# Side chains at the interface of a minibinder and a TctD-like protein

Target, a TctD-like protein from Florideophyceae (possibly a single domain of it): MCKQILLVDDDLDLAYAIKSYLSLENKKVTIVDNSRKALDLLNICLFDLVITDIMMPHMNGYELIVKIRQNMKWSNIPIICLTAKGMTQDRIKGYNLGCNAYLTKPFHPSELLSIIDSIFYNINLLKKSVDYQFSIEKELSKSTLSKNGVSNLTPREISVLKLLIRGLMNKEIASCLKLSTRNVEKYVSRLLNKTKTRNRTELAQFSWSNIMKANDGTRTRE

Starting minibinder, 63 residues: PTIPETKQLIREILTEMIMIAQANQIKPGGFAYDRGRVRMKELKVMLFEALAELERLEEAAAQ

Here is the predicted structure of the unmutated complex.
Amino acid sequence: MCKQILLVDDDLDLAYAIKSYLSLENKKVTIVDNSRKALDLLNICLFDLVITDIMMPHMNGYELIVKIRQNMKWSNIPIICLTAKGMTQDRIKGYNLGCNAYLTKPFHPSELLSIIDSIFYNINLLKKSVDYQFSIEKELSKSTLSKNGVSNLTPREISVLKLLIRGLMNKEIASCLKLSTRNVEKYVSRLLNKTKTRNRTELAQFSWSNIMKANDGTRTRE
Amino acid sequence: PTIPETKQLIREILTEMIMIAQANQIKPGGFAYDRGRVRMKELKVMLFEALAELERLEEAAAQ
């Protein structure tokens, strides 16, 4: 898939050269020369990434970042700051306002490309992890565990198991389910007994193994 | 030349254009700026020619 990038920079020679460089790497770049035009395009087009300069007249890049992060439709779009403002406090401000990377001019275009690729790679990893968690929740909700030799689990036991598999401590599980820590300990003990495992580590390993088997058998889609 | 060699040439041309554009932004005027403007024009011609060659090579490979 071709990634869509919005580049906000009023230096058009630089912007067009960056666009050409990234196009060679299968990225589609749309250039605007100010923050207002950037916001207008964000309202009507989908972008996978925003690259913005900070030093722009009227609405600077910091203000643009704030407006992007305040809008629920755009708040997760990755933002790279690409700017001559390179002092430590300038960079800290950019990160505090919500940019995902801060690259100072002069930069080598291969550095910009590496940052872009890293951001997309990490987003893809996170998306796969979220999809995996939804798949696990579906399988646990379906009594699929019974097919793989796990005893009948109550809905509360399933809820505790889901959070335990995600790595939450008993106190955190208690907070999530609005139970006492002692009640969570009781549910963990019941889970250990029903799964014939000796400890939390075995329980997680056993549950992962059974879920992975069920997922392998149910991956076909039409 | 091959498609990978032509693409590498284009990257090198664009890299130099990007470095010149950034330098011109920092220090407009003077001798270095004027030489950067001349080199930028040369690089634009070189880029056009390299892009045309890449298109030719990609069309041939699609046969």

The site combined a helical stretch of the target, running from Asp13 to Glu25, with the segment from Lys105 to Pro109. Binder helix 1 lay across both, setting its Ile18 among the target's Leu14, Ala17, Ile18, Tyr21, Phe107 and Pro109. Binder helix 2 supplied Lys44, which formed a salt bridge with target Asp13.

All structures and outcomes here were computed, so each verdict reflects a prediction about the interface rather than a measured affinity. Every swap was made in the binder, and each design was compared with the current lead, initially the starting sequence.

## The rim of the site

Phenylalanine in place of Thr15 was predicted to be very harmful. The threonine had rested against target His108 and Pro109, whereas the new design could not be placed on the target with confidence. A rigid ring may have fitted this spot poorly, though there were no reliable new contacts to confirm that.

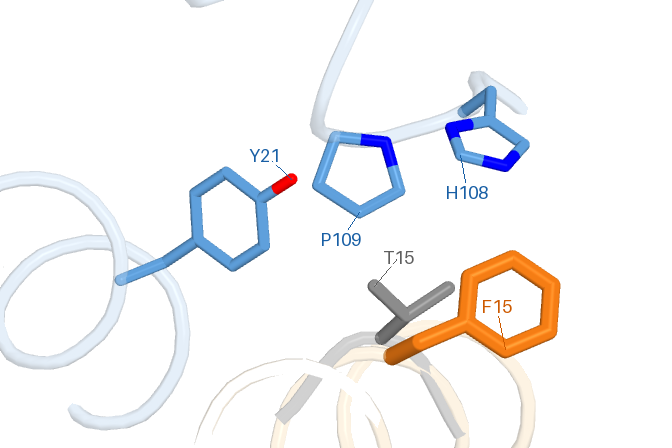
Phenylalanine (orange) in place of binder Thr15 (gray), with target Tyr21, His108 and Pro109 in blue. Throughout, dashed lines are the polar contacts of just the one model drawn; only those that persist from model to model count as bonds in the text.

Glycine in place of Lys7, together with lysine in place of Met17, gave a poorer predicted binder. Lys7 had only grazed target Leu24, and neither new residue held a steady contact. Binder Leu14 even gained packing against target Leu24, so the contacts did not explain the loss. Glycine's tendency to loosen helices was one possible cause.

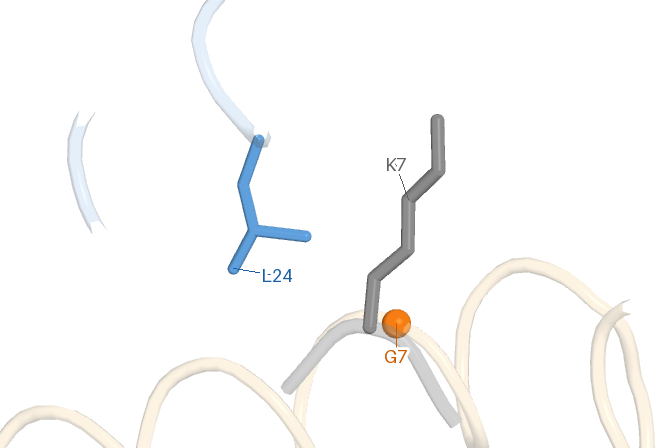
Glycine in place of binder Lys7, near target Leu24.

Alanine in place of Gln25 was predicted to be harmless but brought no gain, and it was not kept. The glutamine had brushed target Asp11 and Lys105, and the alanine brushed only Asp11. Such glancing contacts apparently contributed little in this design.

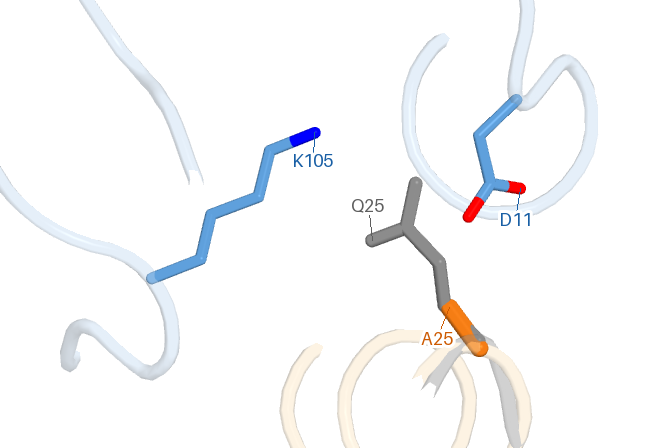
Alanine in place of binder Gln25, with target Asp11 and Lys105.

Lysine in place of Ile10 and leucine in place of Lys44 were strongly disfavored by the calculation. Position 10 still lay against target Leu24, but Leu44 lost the salt bridge to target Asp13 and made no lasting contact instead. Either the missing charge pair or the new charge beside a nonpolar side chain could have been responsible.

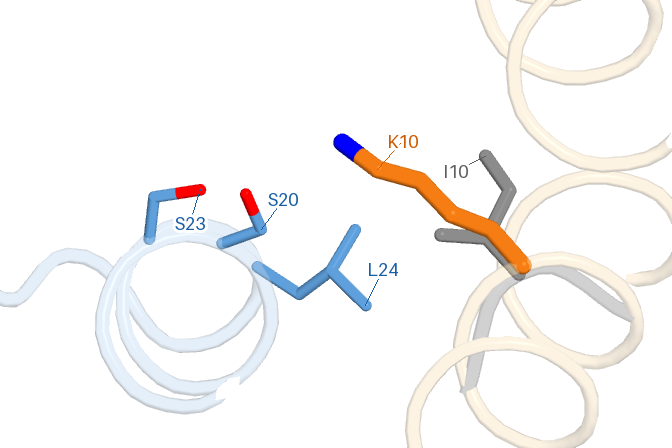
Lysine in place of binder Ile10, with target Ser20, Ser23 and Leu24.

## The middle of helix 1

Tryptophan in place of Arg11, with glutamate in place of Ile18, produced a large predicted loss. No reliable binding arrangement emerged. Arg11 had leaned on target Tyr21 and paired with target Glu25, while binder Ile18 had filled the nonpolar center. Removing a salt bridge and burying a carboxylate were both plausible costs.

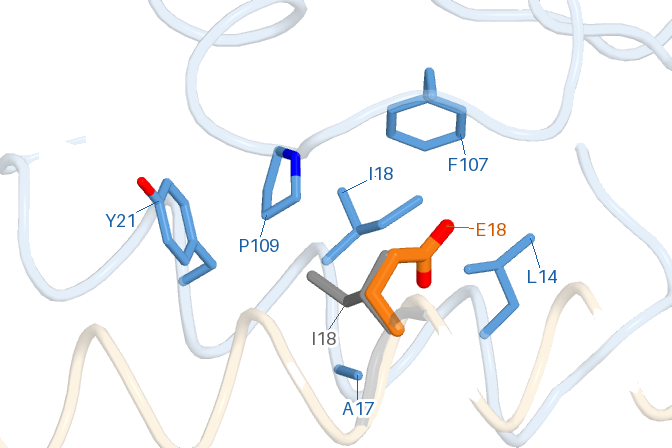
Glutamate in place of binder Ile18, overlaid on the earlier pose, with target Leu14, Ala17, Ile18, Tyr21, Phe107 and Pro109.

Tryptophan in place of Thr15 and histidine in place of Ala21 were expected to reduce affinity. Both kept their old neighbors and added hydrogen bonds, Trp15 to target Tyr21 and His21 to target Asp11. However, binder Ile18 lost contact with target Tyr21 and Phe107, and binder Gln22 with target Leu14. The larger side chains may have won peripheral contacts at the expense of central packing.

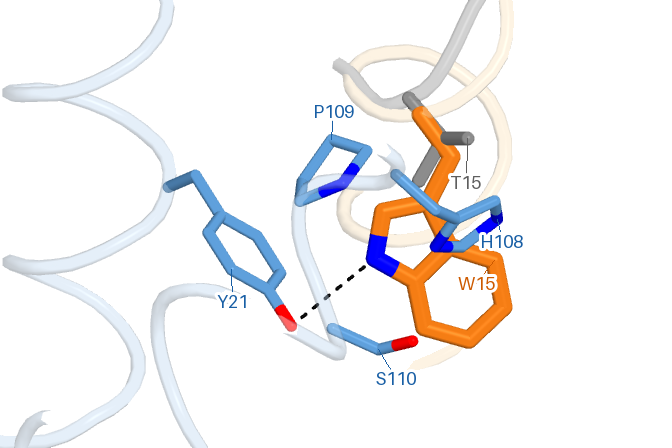
Tryptophan in place of binder Thr15, with target Tyr21, His108, Pro109 and Ser110.

## Helix 2 and the edges of helix 1

Glutamate in place of Leu51 was predicted to be helpful, and this design became the current lead. Neither residue touched the target consistently, so direct contacts did not account for the gain. A charged side chain may simply have suited this part of helix 2 better than a nonpolar one.

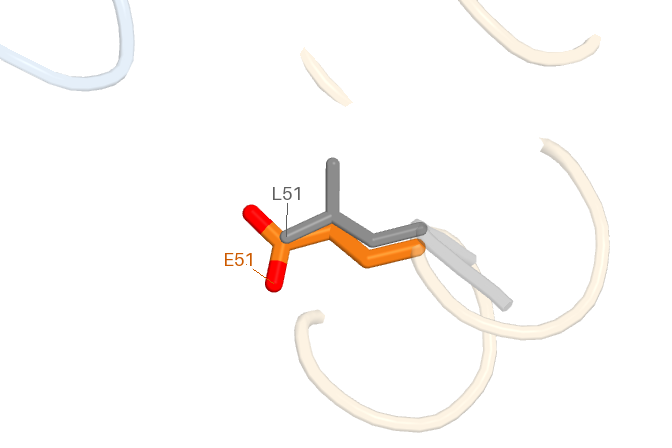
Glutamate in place of binder Leu51, with no target residue near enough to be drawn.

Aspartate in place of Ile10, paired with glutamine in place of Met19, made a much poorer predicted binder. In the current lead these positions had met target Leu24 and Phe107, respectively; after the swaps, the binder's placement was uncertain. Both designs with a charge at position 10 had fared badly, suggesting a nonpolar preference, although each carried a second swap.

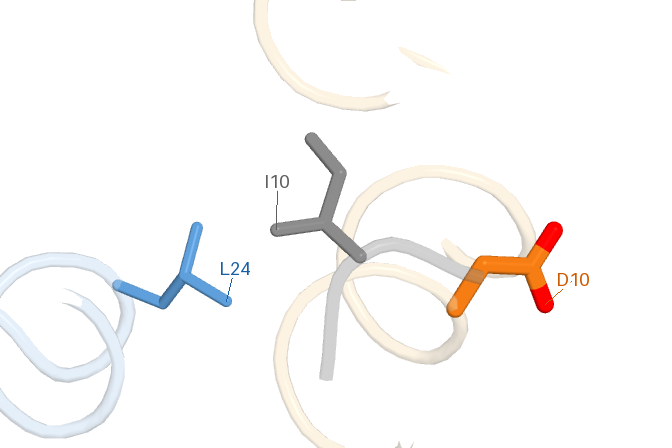
Aspartate in place of binder Ile10, superimposed on the earlier pose beside target Leu24.

## The surface around target Phe107

Phenylalanine in place of Ile18 and glutamate in place of Ala21 were heavily disfavored by the calculation. The original residues had shared target Leu14, with the isoleucine reaching across to Phe107, and the new pair yielded no trustworthy complex. The ring may have been too bulky, or the glutamate repelled by target Asp11 and Asp13.

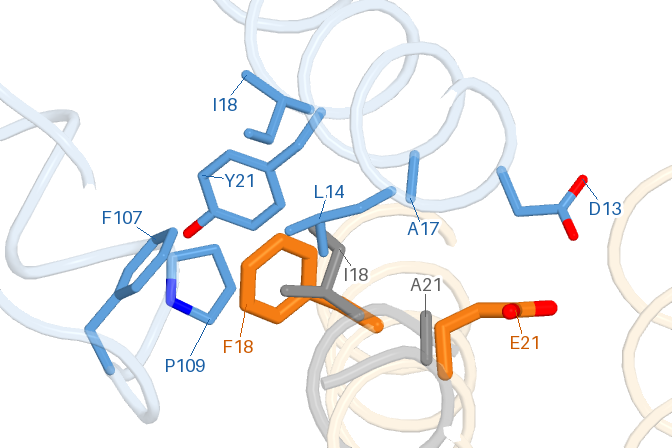
Phenylalanine and glutamate in place of binder Ile18 and Ala21, with target residues including Asp13, Leu14 and Phe107.

Glutamine in place of Leu14, with valine in place of Gln22, was expected to reduce affinity sharply. Binder Leu14 had covered target Ser20 and Tyr21, and Gln22 had hydrogen-bonded to the backbone of target Phe107. The altered binder found no convincing position. A valine side chain cannot make that bond and is less suited to helices, although the swap at position 14 could also have mattered.

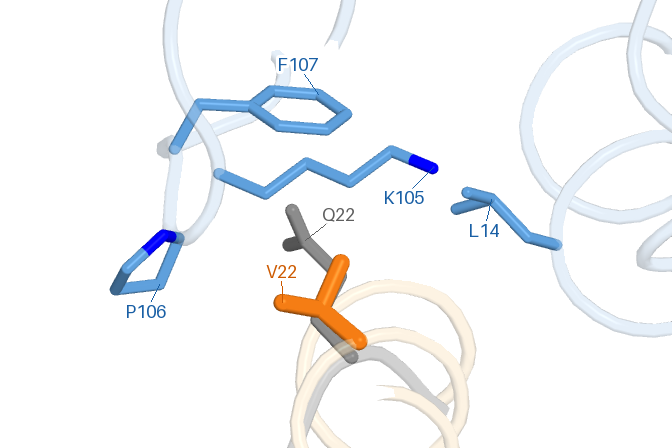
Valine in place of binder Gln22, with target Leu14, Lys105, Pro106 and Phe107.

Tyrosine in place of Met19 and alanine in place of Ile26 brought a predicted gain, and both joined Glu51 in the current lead. Where methionine had met only target Phe107, tyrosine spread across Pro106, Phe107 and His108. Binder Leu14 also gained target Ala17, while binder Ile18 lost target Tyr21. Position 26 had no stable contact before or after, making the ring's broader coverage a plausible but unproven explanation.

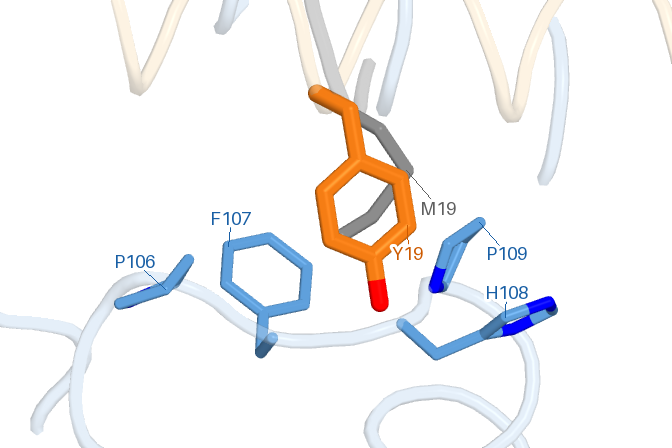
Tyrosine in place of binder Met19, with target Pro106, Phe107, His108 and Pro109.

Arginine in place of Ile18 was predicted to be severely harmful. The isoleucine had nestled among target Leu14, Ala17, Ile18, Phe107 and Pro109, and with arginine no dependable complex was obtained. This lone swap isolated the importance of position 18, whose nonpolar surroundings probably could not accommodate a long, charged side chain.

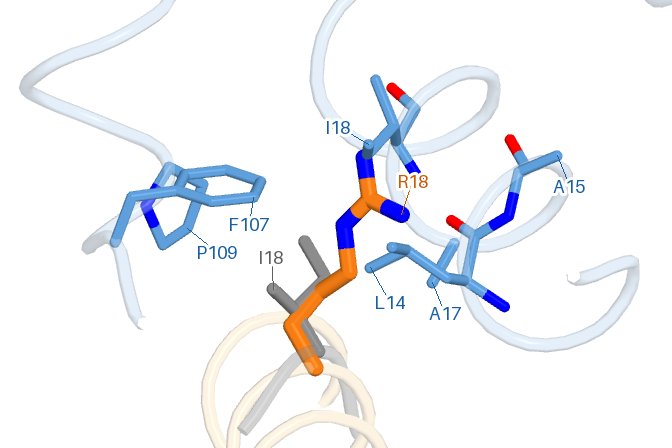
Arginine in place of binder Ile18, laid over the earlier pose, with target Leu14, Ala15, Ala17, Ile18, Phe107 and Pro109.

Glycine in place of Ile18, with asparagine in place of Gln25, was a predicted loss. Gly18 merely skimmed target Leu14 and Ala17. Asn25 lay against target Asp11, giving up the hydrogen bond that Gln25 made to target Lys105 in the current lead. A new bond from binder Tyr19 to the backbone of target His108 did not make up the difference. Still, vacating the center seemed less costly than putting a charge there.

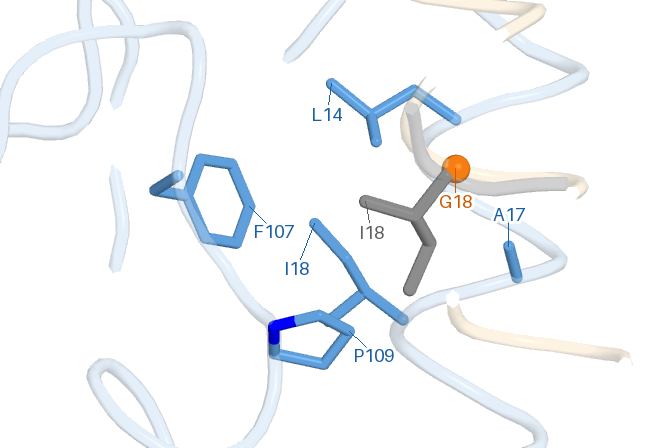
Glycine in place of binder Ile18, with target Leu14, Ala17, Ile18, Phe107 and Pro109.

Isoleucine in place of Met17 and tryptophan in place of Gln22 were disfavored by the calculation. Ile17 sat more closely against target Ala17, and Trp22 reached target Ala84 while retaining Lys105 and Pro106. Yet position 22 lost target Leu14 and Phe107, including the backbone hydrogen bond, and binder Gln25 lost its bond to target Lys105. The added packing probably did not repay those losses.

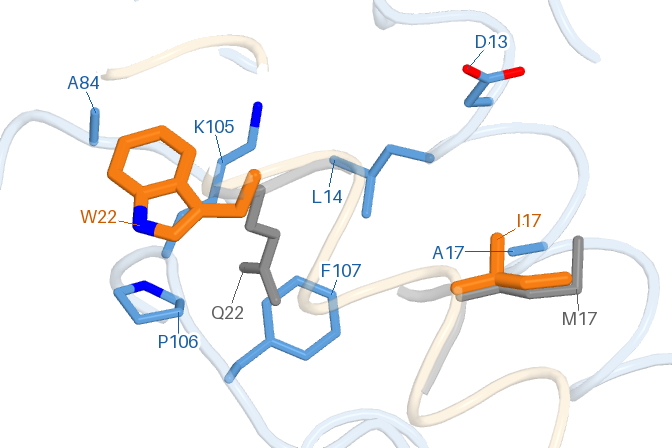
Tryptophan and isoleucine in place of binder Gln22 and Met17, with target residues including Ala17, Ala84, Lys105 and Phe107.

## Along the target helix

Alanine in place of Leu14, with proline in place of Phe31, gave a better predicted binder, which became the current lead. Ala14 kept target Tyr21 but released Ala17 and Ser20. Binder Lys7, Met17 and Met40 now packed against target Leu24, Ala17 and Asp13, respectively, while binder Tyr19 left target Phe107. The smaller residue may have let the helices settle closer. Position 31 held no steady contact either way, but proline could have altered the binder's shape.

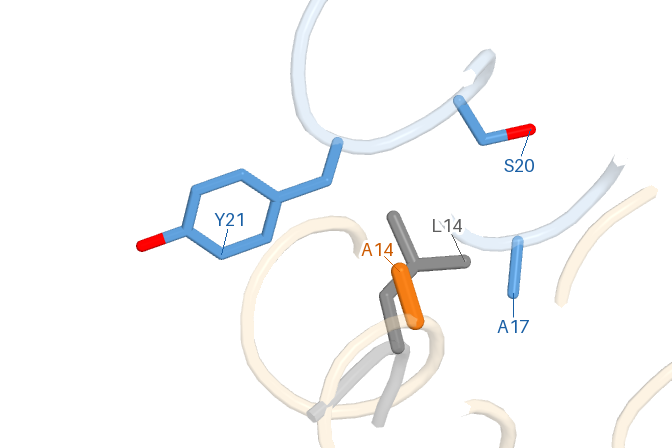
Alanine in place of binder Leu14, with target Ala17, Ser20 and Tyr21.

Methionine in place of Ala14 caused a large predicted loss. It kept target Tyr21 and regained Ser20, so the contacts alone offered no explanation. Read alongside the preceding design, this single swap suggested that space between the helices was limited and that a small side chain fitted best.

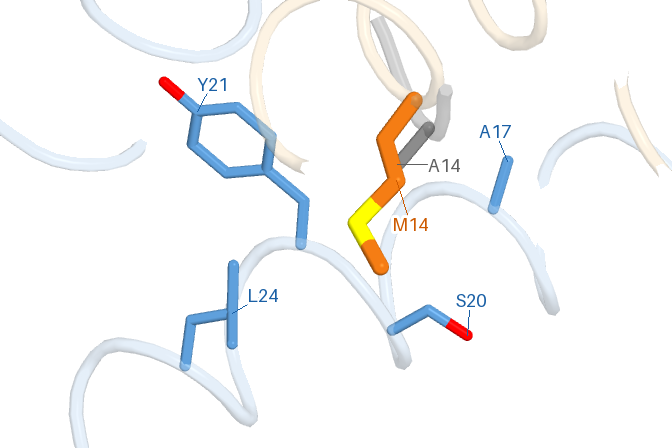
Methionine in place of binder Ala14, with target Ala17, Ser20, Tyr21 and Leu24.

Arginine in place of Ala21 and threonine in place of Gln25 were expected to reduce affinity. Arg21 stayed against target Asp13 and Leu14 and added a salt bridge to target Asp11. Thr25, however, lost the hydrogen bond to target Lys105, and binder Met40 parted from target Asp13. Those losses, or crowding at position 21, may have outweighed the new charge pair.

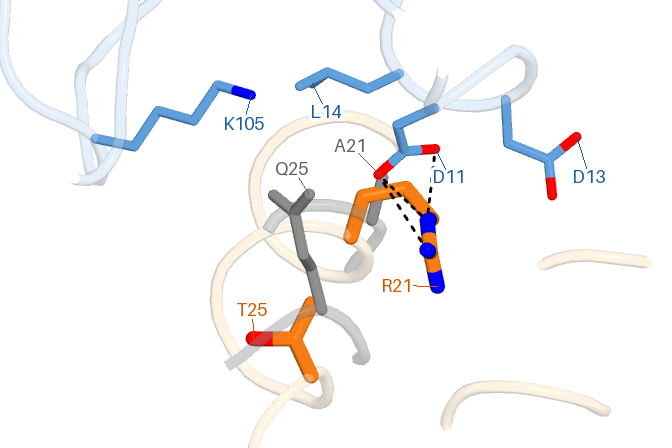
Arginine and threonine in place of binder Ala21 and Gln25, with target Asp11, Asp13, Leu14 and Lys105.

## The whole interface

The best design overall carried Ala14, Tyr19, Ala26, Pro31 and Glu51: PTIPETKQLIREIATEMIYIAQANQAKPGGPAYDRGRVRMKELKVMLFEAEAELERLEEAAAQ

It was a far better predicted binder than the starting sequence, with a confidently modelled interface. On helix 2, Leu47 rested against target Tyr16 and Ser20, and Glu51 made a hydrogen bond to target Ser20 that had been absent when the glutamate was introduced.

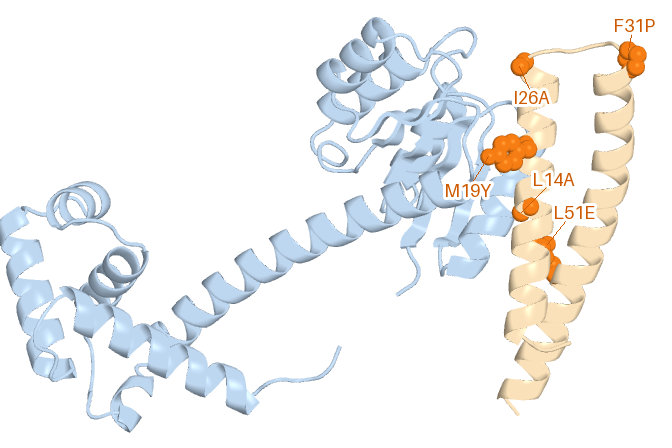
The final complex, with the target in pale blue, the binder in pale orange and side chains that differ from the start as orange spheres.

The predictions favored a binder centered on a medium-sized, nonpolar Ile18, with Gln22 bonding to the backbone of target Phe107. Binder Arg11 and Lys44 supplied positive partners for target Glu25 and Asp13, and binder Ile10 gave nonpolar cover to target Leu24. Around these, the favored binder had alanine at 14 and 21, a compact threonine at 15, tyrosine at 19 beside target His108, and glutamate at 51. The evidence was firmest at positions 14, 15, 18 and 51, which were swapped alone; the other preferences rested on paired swaps.

The calculation disfavored charging or emptying position 18, adding bulk at 14, 15 or 21, and giving up the backbone hydrogen bond or either salt bridge. New contacts at the edge were generally no predicted gain when they came at the cost of central packing or established hydrogen bonds.